The target is a bacterial DUF402 domain-containing protein.

Target sequence: MRKPETMVIHYFRPPDRRLDIEADLLYQDDEVIVTSHILCGASKPLVIEGETVIDNGYRAVFAEYRKHWHDVAKIFRPEGTEQGFTGYYADINTPSEERDDGYWTKDLFLDLWISPDRSKIVVLDEDEFAEAIGNGWITEDEARSAKAELDRLIKRFHQGSFPPALLERFS

Starting antibody Fv, each chain numbered sequentially: VH: QVQLVQSGAEVKKPGASVKVSCKASGYTSTSANIHWVRQAPGQGLEWMGEIYPAFDITNYNEKFNTRVTMTRDTSTSTVYMELSSLRSEDTAVYYCVLDYYTGSGSLKVYWGQGTTVTVSS VL: DIQLTQSPSFLSASVGDRVTITCSASTSLEDLEWYQQKPGKAPKLLIYTTSKLASGVPSRFSGSGSGTEFTLTISSLQPEDFATYYCHQSDDKLHTFGQGTKLEIK

Computed backbone of the complex, before any changes:
């Protein structure tokens, strides 16, 4: 018998927050790493138009990119709820860097939510991004890269090429 | 209604600096970006750089080395482009250009009227 | 730096003609913009995201392409279409314009 292969993803959120995520490895190649884990550590739920779409206990299937400044996930309610898919969530972050102890990334304070039917995109946490810039928690180069990635993802969403088709292969 | 109004024409000597203003009004997107593009007489368009006024994030074309600086004044909805150590080849019309995507995915692009900068001995 | 090369640099055509202008990129792009500039005026956006018409642009204008090769087509040239046309890319942090194509009346 074999246990599912796991890996650790190390998230750094400036100025001093670290989150070590033990995730099930679903797929990887030289471009992307696909993982699954149960969300934890959030201080509050994400609520869109009165609906909770992300909270602790929800399951996320993440695509993490080795060369792109984001990750993107499908989000599911806890097991036992019918039609659990609540939408897509994208974090703007530094490209995932492989090290001896797993993968490392830095949160850049911009996020996106996309509705399950792909009809709506919402930019999140722009006030946190402004605060991070003002406090020097992210560098000028990081801020430029984050804003450019956000703009690129919004453009791809309207073209129909984001979220990526790859995520649909995993549940 | 989005409007971009630039400062008036300038005549400068080599080695001086010029600061062109662009008052941008009538837009609400925090993702809006302002670019500076110049066009020398009889020549094509040349991108100089950009500023994201909401975040004060700048990105410059390396061709201009350290000679270009872009700044914003949020209280007056105005951005500035300053080009230093002017040379005769800097003679051009300088445009500010505002762009953003609408919620429906349409790209909106607005050009200022242009500011003629003449550099001559 | 991404270089954009337009072809042709000059084009002479008659009202009613079908006109095609090509933009070649030095590296693969995800999308491309097209601008029109009339003498003494600021440029005007025609096409964004390779093929989408900007607001108020007549349907005789169209854009296509992918990778390194992109085209702007005017299906039936009108008198007001005589202008200089520029392609533009923003995939890289350093934006670039093509050198321009001047479209003249024959």
């Amino acid at each position: 018998m074999r246990k599912p292969e796991t890996m650790v993803i190390h998230y750094f959120r400036p100025p001093d927050r670290r989150l070590d995520i033990e995730a099930d490895l679903l797929y990887q190649d030289d471009e992307v790493i696909v993982t699954s884990h149960i969300l934890c550590g959030a201080s509050k739920p994400l609520v869109i138009e009165g609906e909770t779409v992300i909270d602790n206990g929800y399951r996320a299937v993440f695509a993490e990119y080795r060369k792109h400044w984001h990750d993107v996930a499908k989000i599911f309610r806890p097991e036992g709820t019918e039609q659990g898919f609540t939408g897509y969530y994208a974090d703007i972050n530094t490209p995932s860097e492989e090290r001896d102890d797993g993968y490392w990334t830095k949160d850049l304070f911009l996020d996106l939510w996309i509705s399950p039917d792909r009809s709506k995109i919402v930019v999140l946490d722009e006030d946190e991004f402004a605060e991070a810039i003002g406090n020097g928690w992210i560098t000028e180069d990081e801020a430029r890269s984050a804003k450019a990635e956000l703009d690129r993802l919004i453009k791809r969403f309207h073209q129909g090429s984001f979220p990526p088709a790859l995520l649909e292969r995993f549940s | 209604q989005v409007q971009l109004v630039q400062s008036g024409a300038e005549v400068k000597k080599p080695g001086a600096s010029v600061k062109v203003s662009c008052k941008a009004s009538g837009y609400t997107s925090t993702s809006a970006n302002i670019h500076w593009v110049r066009q020398a007489p009889g020549q094509g368009l040349e991108w100089m750089g950009e500023i994201y006024p909401a975040f004060d994030i700048t990105n410059y074309n390396e061709k201009f080395n350290t000679r270009v600086t872009m700044t914003r004044d949020t209280s007056t909805s105005t951005v500035y482009m300053e080009l230093s150590s002017l040379r005769s080849e800097d003679t051009a019309v300088y445009y500010c250009v505002l762009d953003y995507y609408t919620g429906s995915g349409s790209l909106k692009v607005y050009w200022g009227q242009g500011t003629t900068v003449t550099v001559s001995s | 730096d991404i270089q954009l090369t337009q072809s042709p640099s000059f084009l002479s055509a008659s009202v009613g003609d079908r006109v095609t202008i090509t933009c070649s990129a030095s590296t693969s792009l995800e999308d491309l913009e097209w601008y029109q500039q009339k003498p003494g005026k600021a440029p005007k956006l025609l096409i964004y995201t390779t093929s989408k018409l900007a607001s108020g642009v007549p349907s005789r204008f169209s854009g296509s392409g992918s990778g390194t090769e992109f085209t702007l087509t005017i299906s039936s040239l009108q008198p007001e279409d005589f202008a200089t046309y520029y392609c533009h890319q923003s995939d890289d942090k350093l934006h670039t314009f093509g050198q321009g194509t001047k479209l003249e009346i024959k």

All structures and effects on binding described here are computed predictions, not laboratory measurements.

## Mutant 1

Benchmarked against the starting design, the first reference, heavy-chain A54->R ranks higher for predicted binding. Alanine at this CDR-H2 position has no lasting contact, whereas arginine lies against target E126 and forms salt bridges with E126 and D127. Its length and positive charge appear to suit this acidic pair. The mutant becomes the reference.

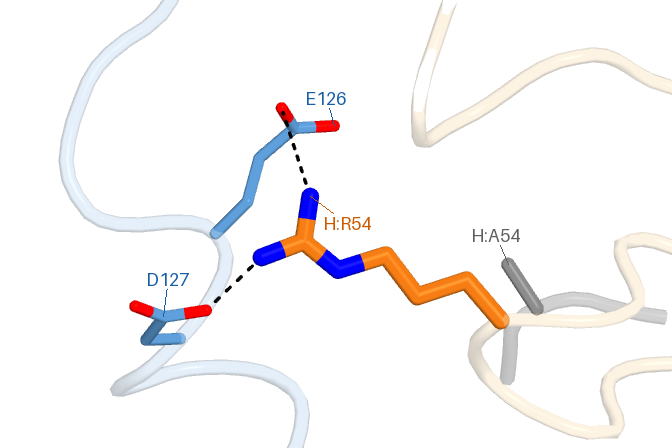
Heavy-chain A54->R, with the old side chain gray, the new one orange, and target E126 and D127 blue. The close-ups each come from a single predicted structure, whose polar contacts are dashed; the text counts only contacts that most of the models share.

## Mutant 2

Modelled with the target, heavy-chain S31->R/light-chain L94->Q is seemingly a stronger binder. In CDR-H1, S31 only grazes target K147, while R31 rests on V123 and pairs with E126. Light-chain position 94 makes no stable contact either way, so arginine is the likelier contributor, though neither edit is isolated.

Light-chain K93 gains a hydrogen bond to target S145, while heavy-chain Y52 and R54 lose their bonds to target D151 and D127, respectively. Both edits are carried forward.

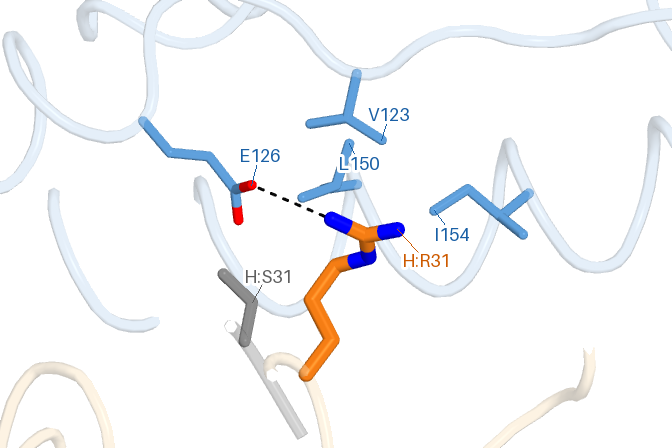
Heavy-chain S31->R with target V123, E126, L150 and I154.

## Mutant 3

With heavy-chain R54->A, predicted binding goes down. Alanine gives up the packing and salt bridge with target E126, and neighbouring heavy-chain F55 also loses contact with that glutamate. Heavy-chain R31 apparently cannot replace the second arginine. The reference stands.

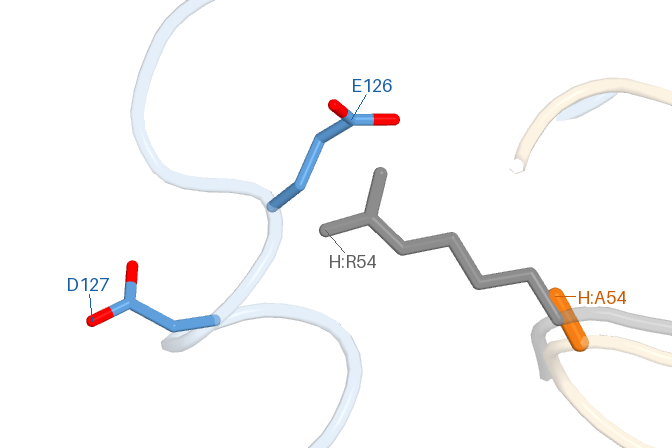
Heavy-chain R54->A with target E126 and D127.

## Mutant 4

Heavy-chain S104->H is predicted to render the antibody neither more nor less potent at binding. Serine and histidine both merely brush target H158, suggesting that this CDR-H3 position is peripheral. The edit is not kept.

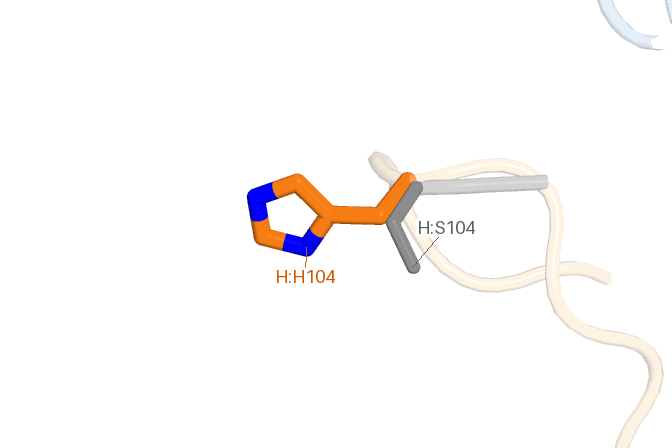
Heavy-chain S104->H, with no target residue near enough to draw.

## Mutant 5

When heavy-chain G105->P is introduced, the modelled complex is weaker. Glycine scarcely reaches target H158 and proline settles against it, so the contacts do not explain the loss. Proline may restrict a backbone shape that CDR-H3 needs. Glycine stays.

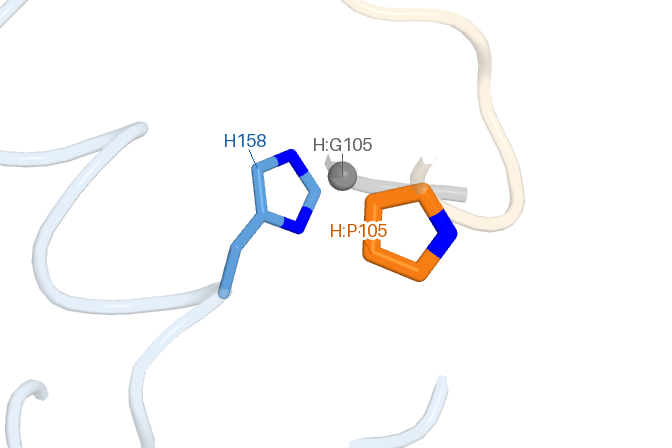
Heavy-chain G105->P with target H158.

## Mutant 6

Here heavy-chain R31->S/R54->A sharply lowers predicted binding. The edits remove both side chains that pair with target E126, one of which also covers V123, and the antibody can no longer be placed reliably. The loss exceeds that from R54->A alone, implying that R31 makes its own contribution. The reference keeps both arginines.

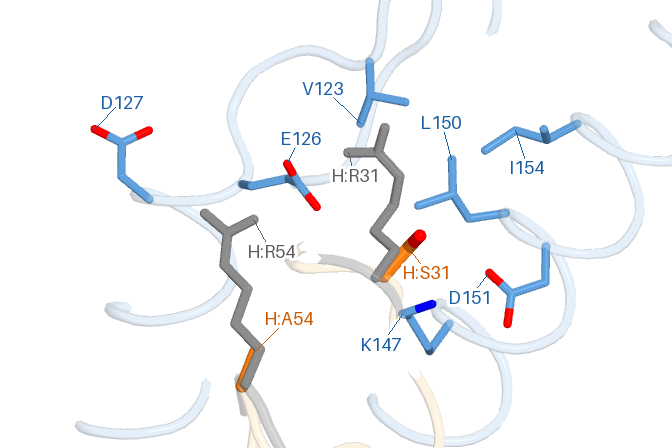
Heavy-chain R31->S/R54->A with target residues including V123, E126, D127 and K147.

## Mutant 7

Against the reference, heavy-chain R54->A/T58->I ranks far lower for predicted binding. Position 54 again loses target E126, and light-chain K93 loses its hydrogen bond to target S145. In CDR-H2, isoleucine preserves threonine's backbone hydrogen bond to target R144. Comparison with R54->A alone suggests that T58->I adds a penalty, which its own contacts do not explain. Neither edit is kept.

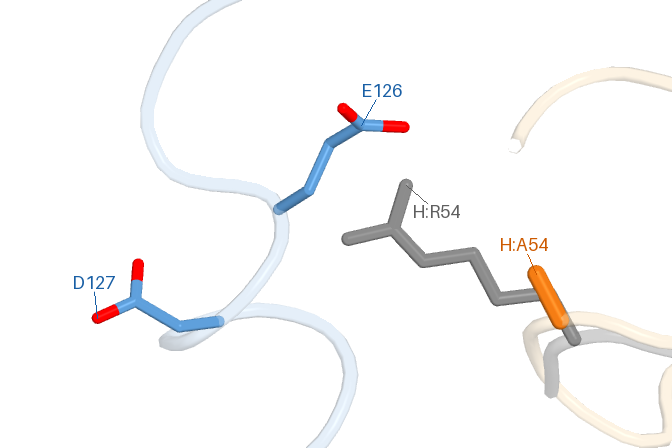
Heavy-chain R54->A beside target E126 and D127.

## Mutant 8

The heavy-chain S104->A/light-chain D31->R mutant is seemingly a much weaker binder when modelled. In the reference, S104 skims target H158, while D31 of CDR-L1 lies against K155 and Q159 and hydrogen-bonds to the latter. The mutant has no dependable placement. Repulsion between the new arginine and target R152, K155 and R156 is plausible, although the alanine edit may share responsibility. The reference is unchanged.

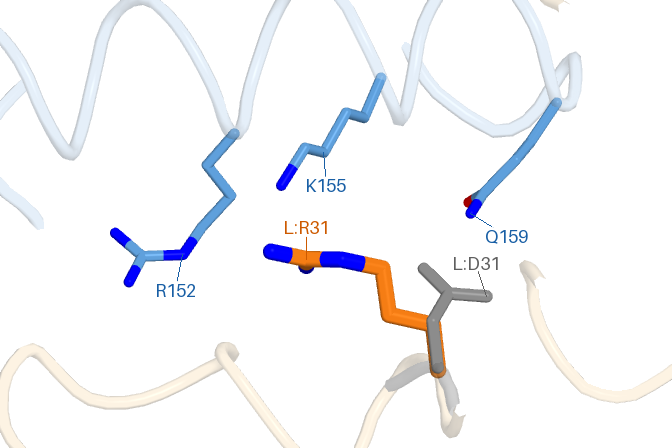
Light-chain D31->R with target R152, K155 and Q159.

## Mutant 9

With light-chain E30->F, computed binding stays roughly put. This CDR-L1 glutamate forms a salt bridge with target R152 and leans on R156. Phenylalanine loses the bridge, retains the R156 contact and adds a backbone hydrogen bond to target Q159. The exchange appears to balance out, and glutamate is retained.

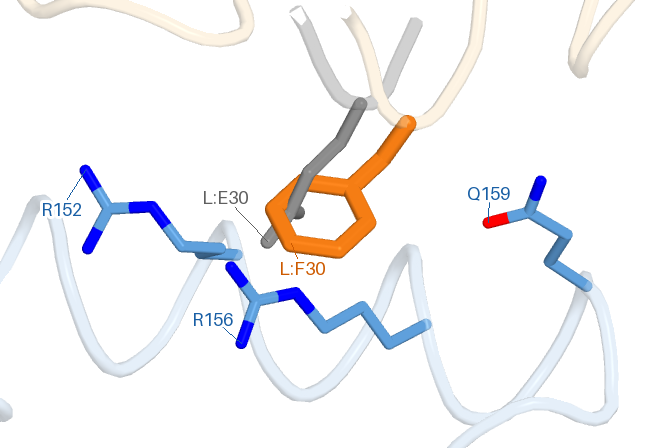
Light-chain E30->F with target R152, R156 and Q159.

## Mutant 10

Light-chain D31->W is predicted to render the antibody more potent at binding. Where aspartate contacts target K155 and Q159, tryptophan spreads across R152, K155 and R156. The hydrogen bond to Q159 disappears, as does one from light-chain K52 to the backbone of target H158.

A broad aromatic ring can lie along lysine and arginine side chains and attract their charges through cation–π interactions, which may outweigh those lost bonds. This mutant becomes the reference.

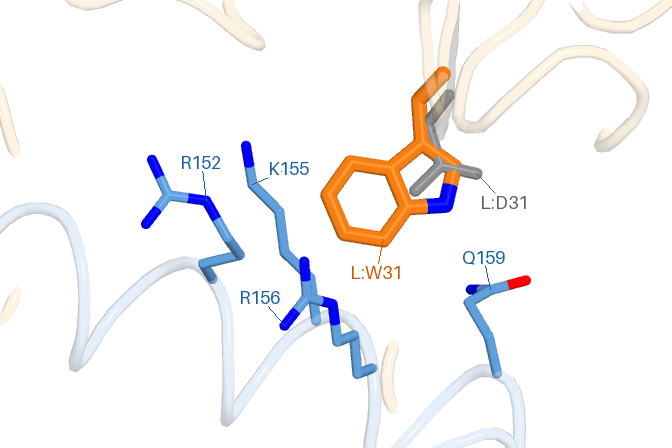
Light-chain D31->W with target R152, K155, R156 and Q159.

## Mutant 11

When heavy-chain N33->V/S104->N is introduced, the predicted complex is about as tight as before. Position 33 in CDR-H1 loses a marginal contact with target K147, and position 104 still only grazes H158. Heavy-chain R54 switches from target E126 to D127, and heavy-chain R31 leaves V123. Perhaps in compensation, heavy-chain F55 meets target K147 and light-chain W31 reaches Q159. Neither edit is adopted.

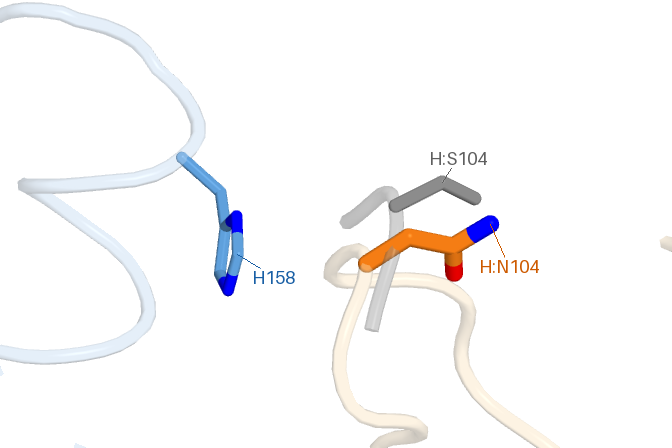
Heavy-chain S104->N with target H158.

## Mutant 12

Here heavy-chain R31->S/light-chain E30->F greatly lowers expected binding. In the reference, R31 engages target V123 and E126, and E30 pairs with R156. Without them, no reliable binding arrangement emerges. Losing arginine is the likelier cause, since E30->F was tolerated earlier, but glutamate may matter more now that light-chain W31 is its neighbour. The reference holds.

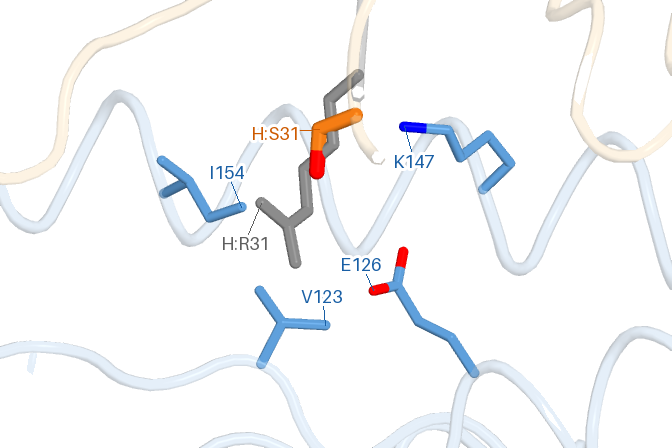
Heavy-chain R31->S with target V123, E126, K147 and I154.

## Mutant 13

Compared with the reference, heavy-chain Y52->K/G105->Y ranks much lower for computed binding. Originally, Y52 of CDR-H2 rests on target K147 and G105 lies just within reach of H158. The mutant docks differently, with K52 forming a salt bridge to target D30 and Y105 brushing target E97. Charge repulsion near K147 or crowding at position 105 could disfavor the original arrangement. Both edits are discarded.

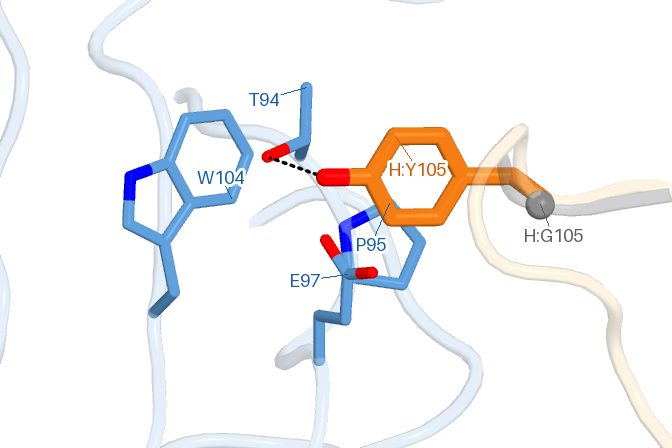
Heavy-chain G105->Y, with the old binder laid onto the new pose, near target T94, P95, E97 and W104.

## Mutant 14

Modelled in the complex, heavy-chain Y52->S/light-chain K93->L is seemingly a stronger binder. Serine retains only a trace of tyrosine's contact with target K147. In CDR-L3, leucine lies against target R144 as lysine does, but loses the hydrogen bond to S145.

On the heavy chain, T30 gains a hydrogen bond to target E126, R31 gains contact with L150 and a backbone hydrogen bond to K147, and R54 releases E126. The smaller serine may let CDR-H1 settle closer, and leucine may relieve repulsion beside R144, but their effects cannot be separated. Both edits are kept.

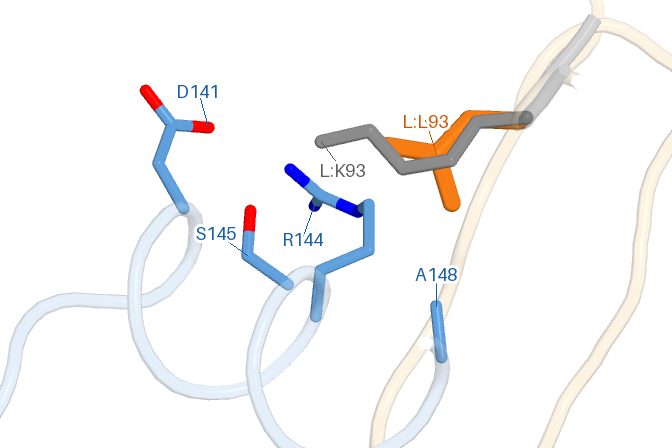
Light-chain K93->L with target D141, R144, S145 and A148.

## What the predictions favor

Mutant 14 is the best design overall, with predicted binding far above the start. It carries heavy-chain S31->R/Y52->S/A54->R and light-chain D31->W/K93->L/L94->Q.

Final sequence: VH: QVQLVQSGAEVKKPGASVKVSCKASGYTSTRANIHWVRQAPGQGLEWMGEISPRFDITNYNEKFNTRVTMTRDTSTSTVYMELSSLRSEDTAVYYCVLDYYTGSGSLKVYWGQGTTVTVSS VL: DIQLTQSPSFLSASVGDRVTITCSASTSLEWLEWYQQKPGKAPKLLIYTTSKLASGVPSRFSGSGSGTEFTLTISSLQPEDFATYYCHQSDDLQHTFGQGTKLEIK

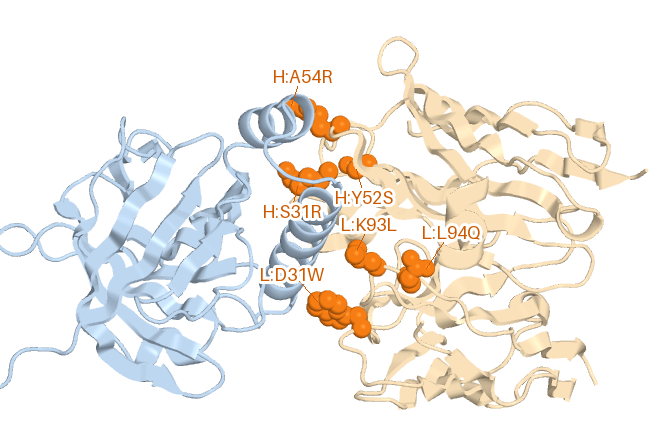
The final complex, with the target pale blue, the binder pale orange and side chains that differ from the start as orange spheres.

The predictions favor long, positive side chains at heavy-chain 31 and 54, where arginines finish paired with target E126 and D127, respectively. Beside them, aromatic F55 and aliphatic I57 of the heavy chain cover a patch around target F129 and I133, while heavy-chain T58 and N59 meet R144 and Y101 meets K155. Of these five, only T58 is ever varied.

At the basic helical face of target R152, K155 and R156, the predictions favor tryptophan at light-chain 31, flanked by salt bridges from light-chain E30 and E33. A small serine at heavy-chain 52 and an uncharged leucine at light-chain 93 are favored as a pair, whereas heavy-chain 104 shows no gain from substitution.

The predictions disfavor removing the two arginines or placing proline at heavy-chain 105. On the less certain evidence of paired edits, they also disfavor positive charge at light-chain 31 or heavy-chain 52, isoleucine at heavy-chain 58 and tyrosine at heavy-chain 105.